Nanobody edits against a bacterial glutaredoxin domain-containing protein

The target is a glutaredoxin domain-containing protein from an unclassified member of Candidatus Peregrinibacteria, and the binder is a nanobody. Both are numbered sequentially along the chains shown here.

Target sequence: MSIDLYTTPTCGYCKQLKAVLQEKKIAYVAHDVTTSEKDFNVMQEATNGGTSVPVTVIDKGTPKQQVAVGFDDAMALLKLS

Starting nanobody sequence: QVQLVESGGGLVQAGGSLRLSCAASGSDSVIYTMGWYRQAPGKQRELVAAIKLFGSPEYADSVKGRFTLSRDNAKNTVYLQMNSLKPEDTAVYYCNVYVGREYWGQGTQVTVSS

Structure prediction before any mutation:
């Protein structure tokens, strides 16, 4: 299982989600969409043009890929709520 | 949701300079477009300058070469350097951001005396 987060530096819920994953020792890759147009475009495609962060992508690029938008949906998708 | 904090306005003599700043906070969204509009008494609000997340600044013709817009993406902050100010630049300057909809600052007065 891979976890990719699409975040910004000023996003409070992004920091909160990272803190939860770090505390629970869950591996993830964070993508700052303010510094990478490629990563911004990936986030846009996954969310059909959404601008809300964090965006959590599970099993990126596979048939099992799942996407959550926002902190609460990420927690639910990861079964951490 | 989005809160905008503007600063840097004031009174300045013609030919002088001012630097406006606008910091956006409280956003759990990517702020794609940031910029400045201005409104003089009795006139419509007009675009001064705008910049997209991955783009070059765009300017109104009346300010090209005198005003420089820059953006600090990590701080969600935009800066407007206003040089060679003229009395016709006198207006309330409004920060504007687009995040699915437009958000506006409260405005900061710029007054250029002759």
């Amino acid at each position: 299982m891979s976890i990719d987060l699409y975040t910004t530096p000023t996003c409070g819920y992004c920091k909160q989600l990272k803190a939860v994953l770090q505390e629970k020792k869950i591996a993830y890759v964070a993508h700052d969409v303010t510094t990478s147009e490629k990563d911004f475009n990936v986030m846009q495609e996954a969310t059909n043009g959404g601008t809300s962060v964090p965006v959590t992508v599970i099993d990126k690029g596979t048939p099992k890929q799942q996407v959550a938008v926002g902190f609460d949906d990420a927690m639910a998708l990861l079964k951490l709520s | 949701q989005v809160q905008l904090v503007e600063s840097g306005g004031g009174l300045v003599q013609a030919g002088g300079s001012l630097r406006l700043s606008c910091a956006a906070s409280g956003s759990d969204s990517v702020i794609y477009t940031m910029g400045w509009y201005r409104q003089a008494p009795g006139k419509q609000r007009e675009l001064v300058a705008a910049i997209k997340l991955f783009g070059s600044p765009e300017y109104a013709d009346s300010v090209k070469g005198r005003f420089t817009l820059s953006r600090d993406n990590a701080k969600n902050t935009v800066y407007l350097q206003m040089n060679s100010l003229k009395p016709e630049d006198t207006a309330v300057y409004y920060c504007n951001v687009y995040v699915g909809r437009e958000y506006w600052g409260q405005g900061t007065q710029v007054t250029v005396s002759s």

Every structure and every change in binding described below was computed, not measured in the laboratory.

The first mutant carried two edits in the nanobody's CDR1, S29G and Y32I. With both applied, binding to the target was presumably enhanced, and the pair was carried into the working design. Y32 had lain against the target's F40; I32 kept that contact and added one with the target's T51. Position 29 stayed at the edge of the target's T51, S52 and V53, making little contact before or after. The nanobody's F54, which was not edited, also picked up the target's T35. A compact aliphatic side chain may suit this spot better than a bulky phenol, but the edits came together, so neither can be credited alone.

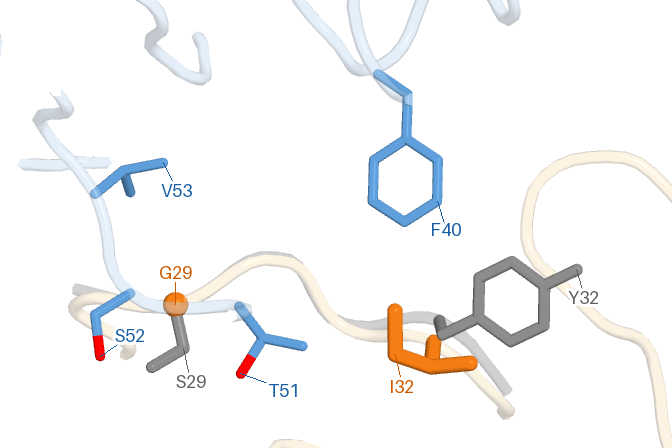
Close-up of S29G and Y32I, with the old side chains in gray, the new ones in orange and the target's F40, T51, S52 and V53 in blue. Here and below, any dashes link polar atoms that lie close in one sampled model; the text counts only contacts that most of the models share.

Next came V30L, also in CDR1. This edit was predicted to make binding far looser, and V30 stayed. In the working design V30 sat against the target's V33, F40 and M43 and shared a backbone-to-backbone hydrogen bond with T51. L30 kept all of that and reached T8 and the side of T51 as well. The contacts therefore do not explain the loss; one inference is that the larger side chain fits poorly in the space available.

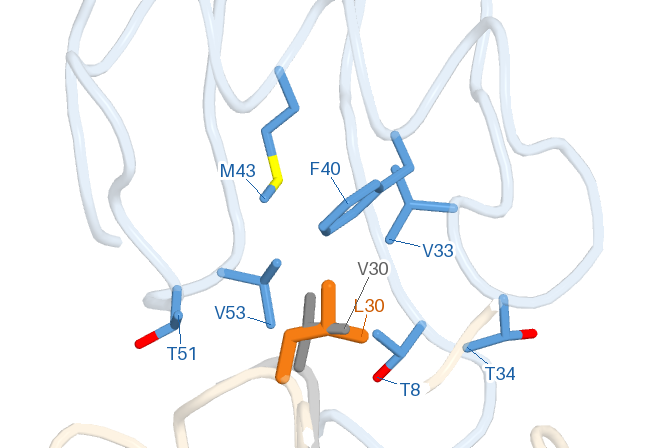
Close-up of V30L with the target's T8, V33, T34, F40, M43, T51 and V53.

The edit D28N, near the start of CDR1, was predicted to bring no clear change in affinity, and the working design kept D28. The backbone-to-backbone hydrogen bond between position 28 and the target's V53 was present either way, and N28 also rested against the target's Y13. Swapping a charged side chain for a neutral polar one of similar size seems to matter little here, perhaps because the shared backbone bond is the main contribution of this residue.

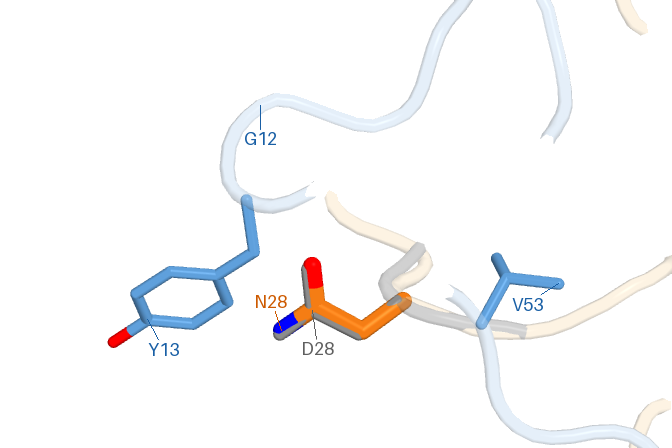
Close-up of D28N with the target's G12, Y13 and V53.

The F54V mutant, edited in CDR2, was scored against the working design, and its predicted binding was judged far worse. F54 was retained. It had spread across the target's T34, T35, S36, E37 and F40. The model with V54 settled on no reliable placement, so its contacts cannot be read. Valine is much smaller and has no aromatic ring, and it probably cannot cover the same surface.

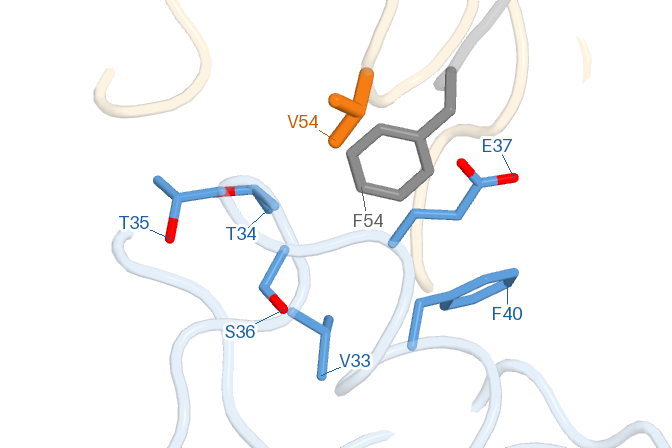
Close-up of F54V with the target's V33, T34, T35, S36, E37 and F40.

V99P changed a residue in CDR3. It was predicted to give a gain in affinity, and P99 joined the working design. V99 had only grazed the target's T51, whereas P99 lay firmly against it. Proline is nonpolar and rigid, so a plausible reading is that it holds a small hydrophobic contact in place with little loss of freedom on binding.

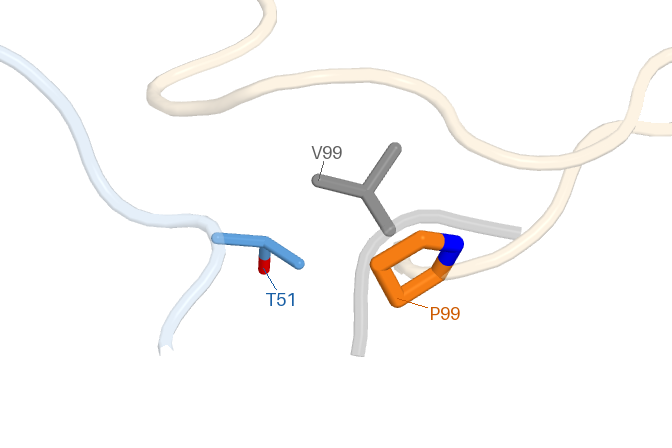
Close-up of V99P with the target's T51.

L53I, in CDR2, came next. This edit was predicted to tighten binding, and I53 was carried forward. Leucine and isoleucine both rested on the target's F40, so the direct contact hardly changed, though the nanobody's V30 now touched the target's M43. The two side chains are equal in size but branch at different points, and the isoleucine shape may simply fit better beside F40.

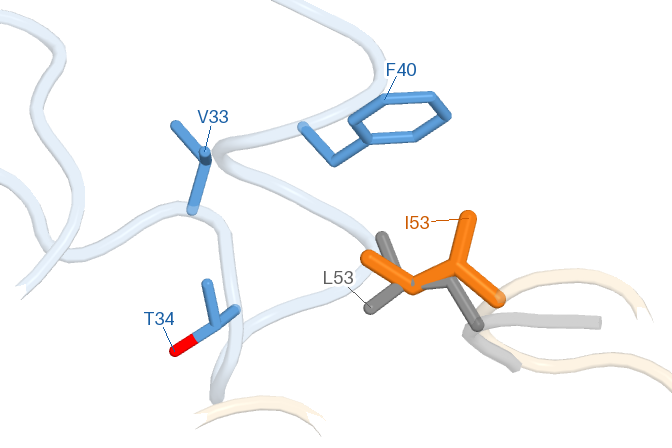
Close-up of L53I with the target's V33, T34 and F40.

The following mutant combined G29Y in CDR1 with I53F in CDR2. With the pair applied, binding was presumably much reduced, and the working design was left alone. Y29 gained a contact with the target's T51, and F53 reached V33 and T34 in addition to F40. Elsewhere, V30 let go of the target's M43, and F54 lost T34 and T35. The bulky newcomers may have displaced neighbors that were already well seated. Which of the two did more harm cannot be told.

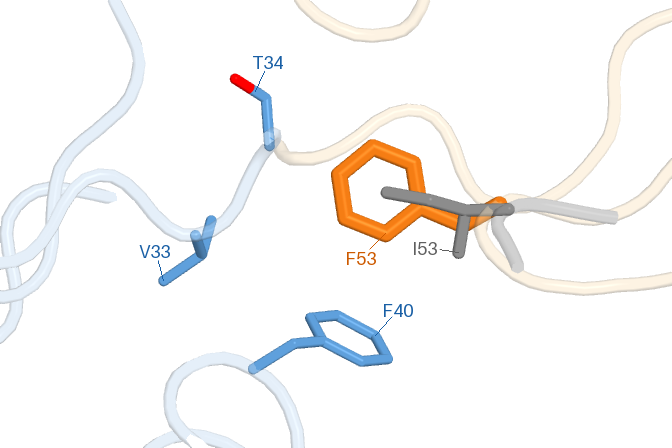
Close-up of I53F with the target's V33, T34 and F40.

V30I and I32F were then made together in CDR1. The double mutant was compared with the working design, and its predicted binding was judged far worse, so neither edit was kept. On paper it lost nothing: I30 held the backbone bond to the target's T51 and touched V33, F40, M43, T51 and V53, F32 still met F40 and T51, and the nanobody's D28 gained Y13. The contacts do not account for the result. Both new side chains are larger than the old ones, so crowding is a reasonable suspicion, though the blame cannot be divided.

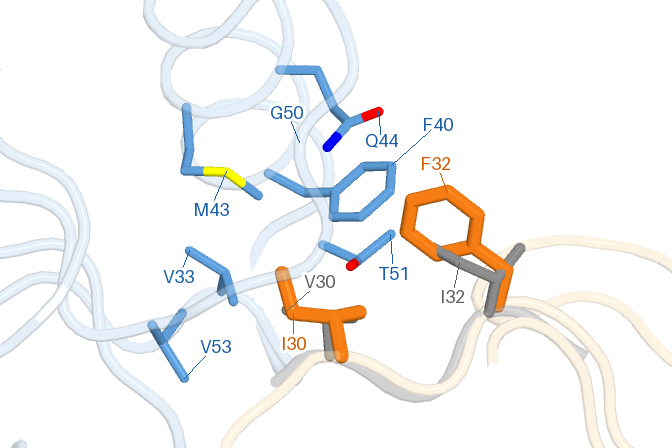
Close-up of V30I and I32F with the target's V33, F40, M43, Q44, G50, T51 and V53.

Another CDR1 pair was S27T with D28I. The prediction was a loss of affinity, and S27 and D28 remained. Position 27 had no lasting contact with the target before or after. I28 lost the backbone-to-backbone bond that D28 had made with the target's V53. In CDR3, P99 stopped packing against T51 and made a hydrogen bond to it through its own backbone instead. The missing bond at V53 is the likeliest cause, but the two edits were not separated.

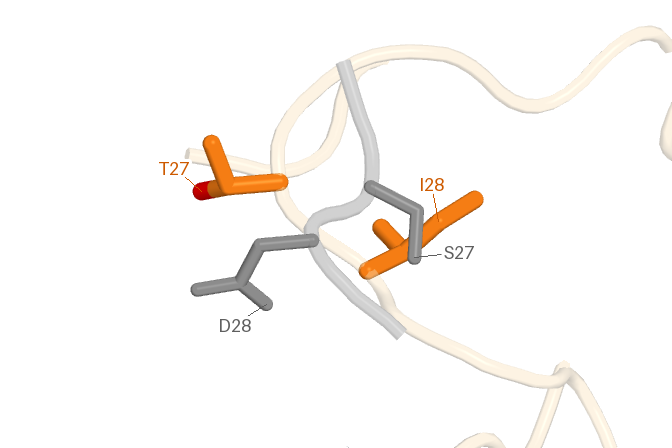
Close-up of S27T and D28I, where no target residue is close enough to be drawn.

V30L was tried again, this time on a working design that also held P99 and I53. The edit was once more predicted to loosen binding, and V30 stayed. L30 kept its backbone bond to the target's T51 and its packing on F40, and added V33 and the side of T51, but it gave up M43. The nanobody's D28 also lost its backbone bond to V53. As before, the extra length of leucine appears to be a poor fit for this position.

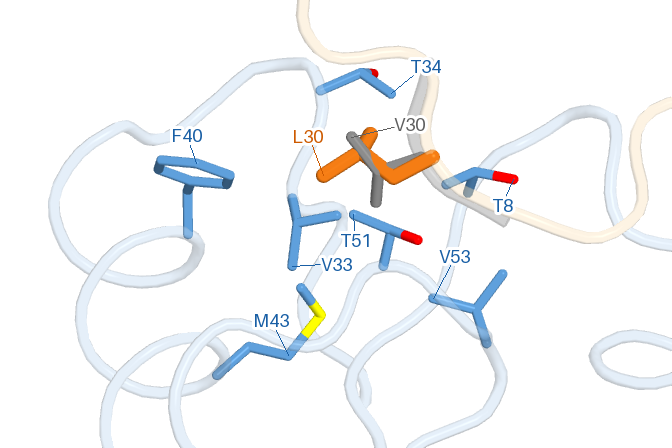
Close-up of V30L in the updated working design with the target's T8, V33, T34, F40, M43, T51 and V53.

V30S in CDR1 and I53L in CDR2 were made together. With both applied, binding was presumably much reduced, and the working design did not change. S30 kept the backbone bond to the target's T51 but lost its packing on F40 and M43, while L53 still rested on F40. Serine is small and polar, and it probably cannot replace the greasy contact that valine makes. Returning to leucine at 53 may have added to the damage.

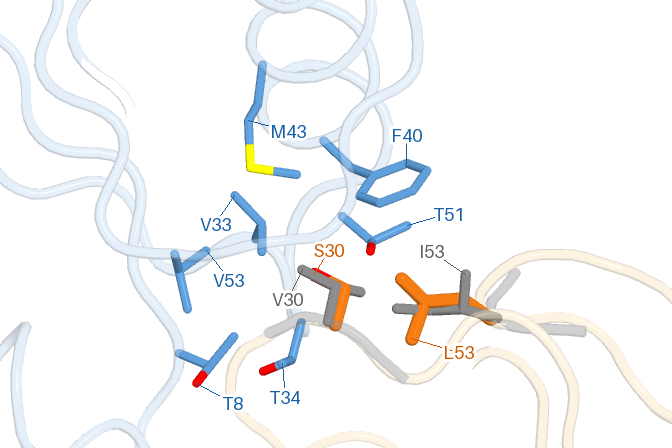
Close-up of V30S and I53L with the target's T8, V33, T34, F40, M43, T51 and V53.

In CDR3, the P99D mutant was scored against the working design, and its predicted binding was judged worse. P99 was kept. Its packing on the target's T51 gave way to a hydrogen bond from the backbone of D99 to the same residue. That exchange did not pay, perhaps because a charged side chain gains nothing here and costs some of its contact with water.

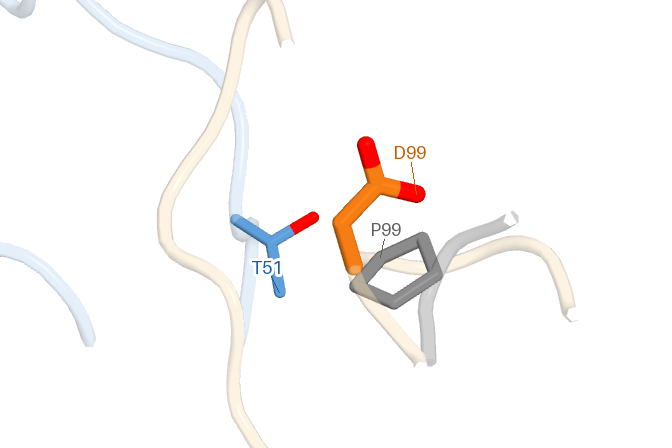
Close-up of P99D with the target's T51.

F54M, in CDR2, was predicted to cause a large loss of affinity, and F54 stayed in place. M54 still touched the target's E37 and F40 but no longer covered T34, T35 or S36. Methionine is hydrophobic and fairly long, so greasiness alone does not seem to be enough; the broad, flat ring of phenylalanine is probably what spans this patch.

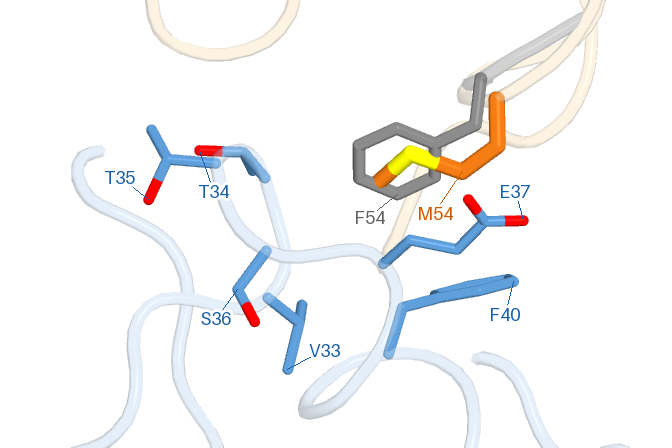
Close-up of F54M with the target's V33, T34, T35, S36, E37 and F40.

I53V in CDR2 was paired with P99T in CDR3. Together these edits were predicted to make binding far looser, and both were dropped. V53 lost its steady contact with the target's F40, T99 exchanged packing on T51 for a backbone hydrogen bond to it, and V30 came away from M43. Valine is one carbon shorter than isoleucine and may fall short of F40, but the share owed to each edit is unknown.

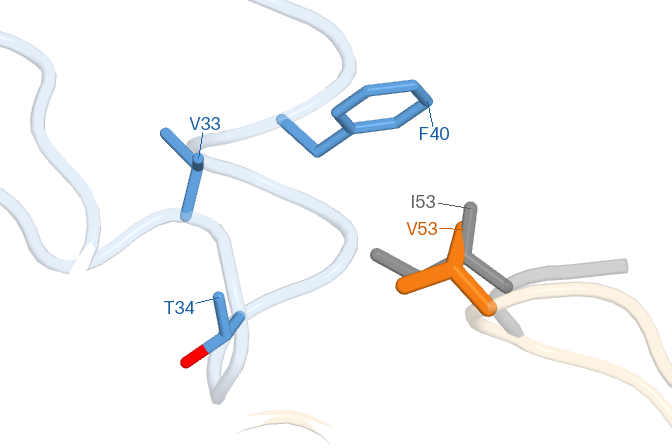
Close-up of I53V with the target's V33, T34 and F40.

I53E put a charged side chain at the same CDR2 position. With it applied, binding was presumably much reduced, and I53 remained. I53 had rested on the target's F40; with E53 the model found no dependable arrangement, so there are no new contacts to interpret. A negative charge facing an aromatic ring, with the target's own acidic E37 in the same region, is a plausible reason.

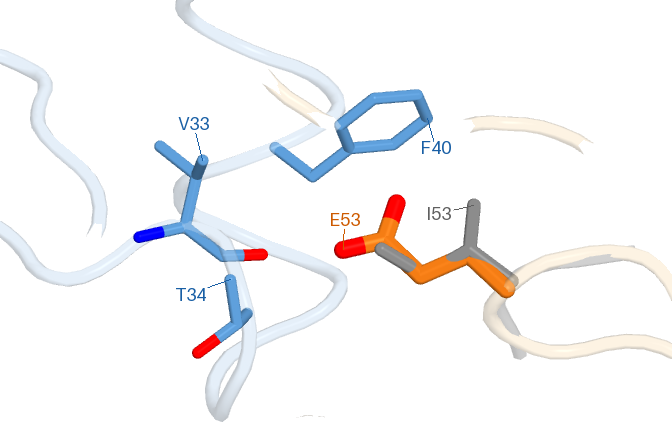
Close-up of I53E, with the variant laid onto the earlier design's pose, and the target's V33, T34 and F40.

G29S and V30F were made side by side in CDR1. The mutant's predicted binding was judged far worse than that of the working design, which kept G29 and V30. Position 29 still only skimmed the target's T51, S52 and V53. F30 held the backbone bond to T51 and touched T8, V33, F40, M43 and T51, and D28 gained Y13. More contact again came with weaker predicted binding, which suggests that a large ring is too big for this site, although G29S was changed at the same time.

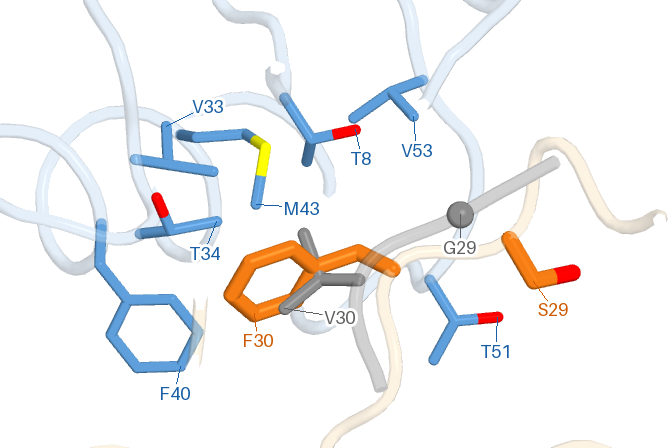
Close-up of G29S and V30F with the target's T8, V33, T34, F40, M43, T51 and V53.

The edit P99Q, in CDR3, was predicted to give a loss of affinity, and P99 was retained. Q99 only brushed the target's T51, where P99 had packed against it. A flexible polar side chain probably gains too little at this spot to make up for the lost hydrophobic contact.

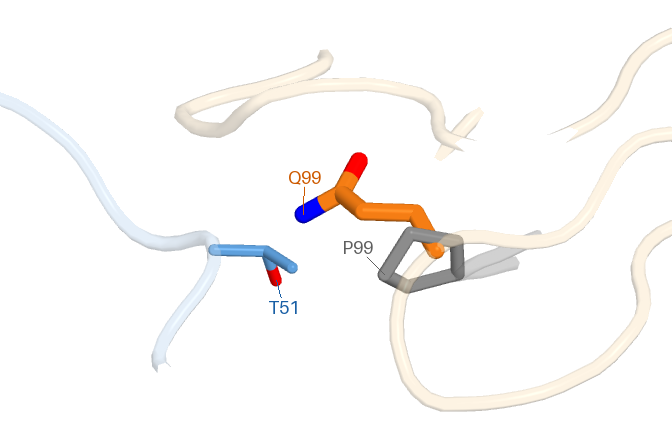
Close-up of P99Q with the target's T51.

The best design overall was therefore the one that took shape with L53I. It carries S29G, Y32I, L53I and V99P, and its predicted binding is far better than that of the starting nanobody.

Final nanobody sequence: QVQLVESGGGLVQAGGSLRLSCAASGSDGVIITMGWYRQAPGKQRELVAAIKIFGSPEYADSVKGRFTLSRDNAKNTVYLQMNSLKPEDTAVYYCNVYPGREYWGQGTQVTVSS

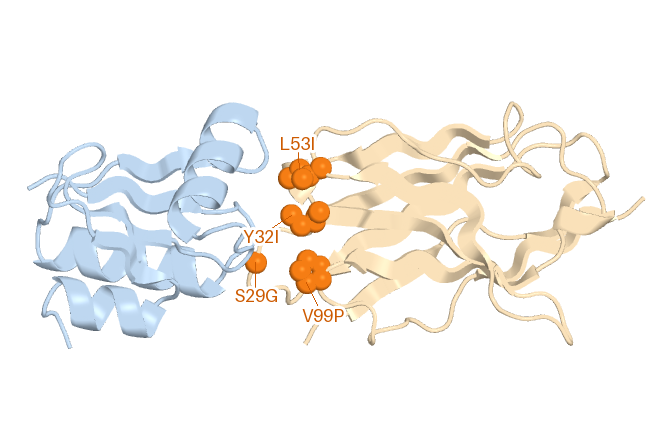
The whole final complex, with the target in pale blue, the binder in pale orange and the side chains that differ from the start as orange spheres.

The predictions favor a binder that presents compact, well-fitted hydrophobic side chains to the target's F40, M43 and T51, with one aromatic ring beside them. Position 30 favors valine: leucine lost on its own in two backgrounds, and isoleucine, phenylalanine and serine all lost in pairs, so both added bulk and lost greasiness look unwise. Position 54 favors phenylalanine, which covers the target's T34 through E37 along with F40; neither valine nor methionine could stand in for it. Position 53 favors isoleucine over leucine. Glutamate there is best avoided, and phenylalanine and valine look poor too, though each was tested only alongside another edit.

At position 99, proline against the target's T51 is favored over valine, aspartate and glutamine, and probably over threonine, which was tested only in a pair. Position 32 seems to suit isoleucine, but it was never edited alone. Position 28 tolerates aspartate or asparagine, and its backbone bond to the target's V53 seems worth keeping. In the framework, N73 bonds through its side chain to the backbone of the target's T34, and N76 bonds to T10; neither was varied, so their importance is untested. The broader caution is that touching more of the target did not reliably improve predicted binding: at position 30, larger side chains often made more contacts and still lost.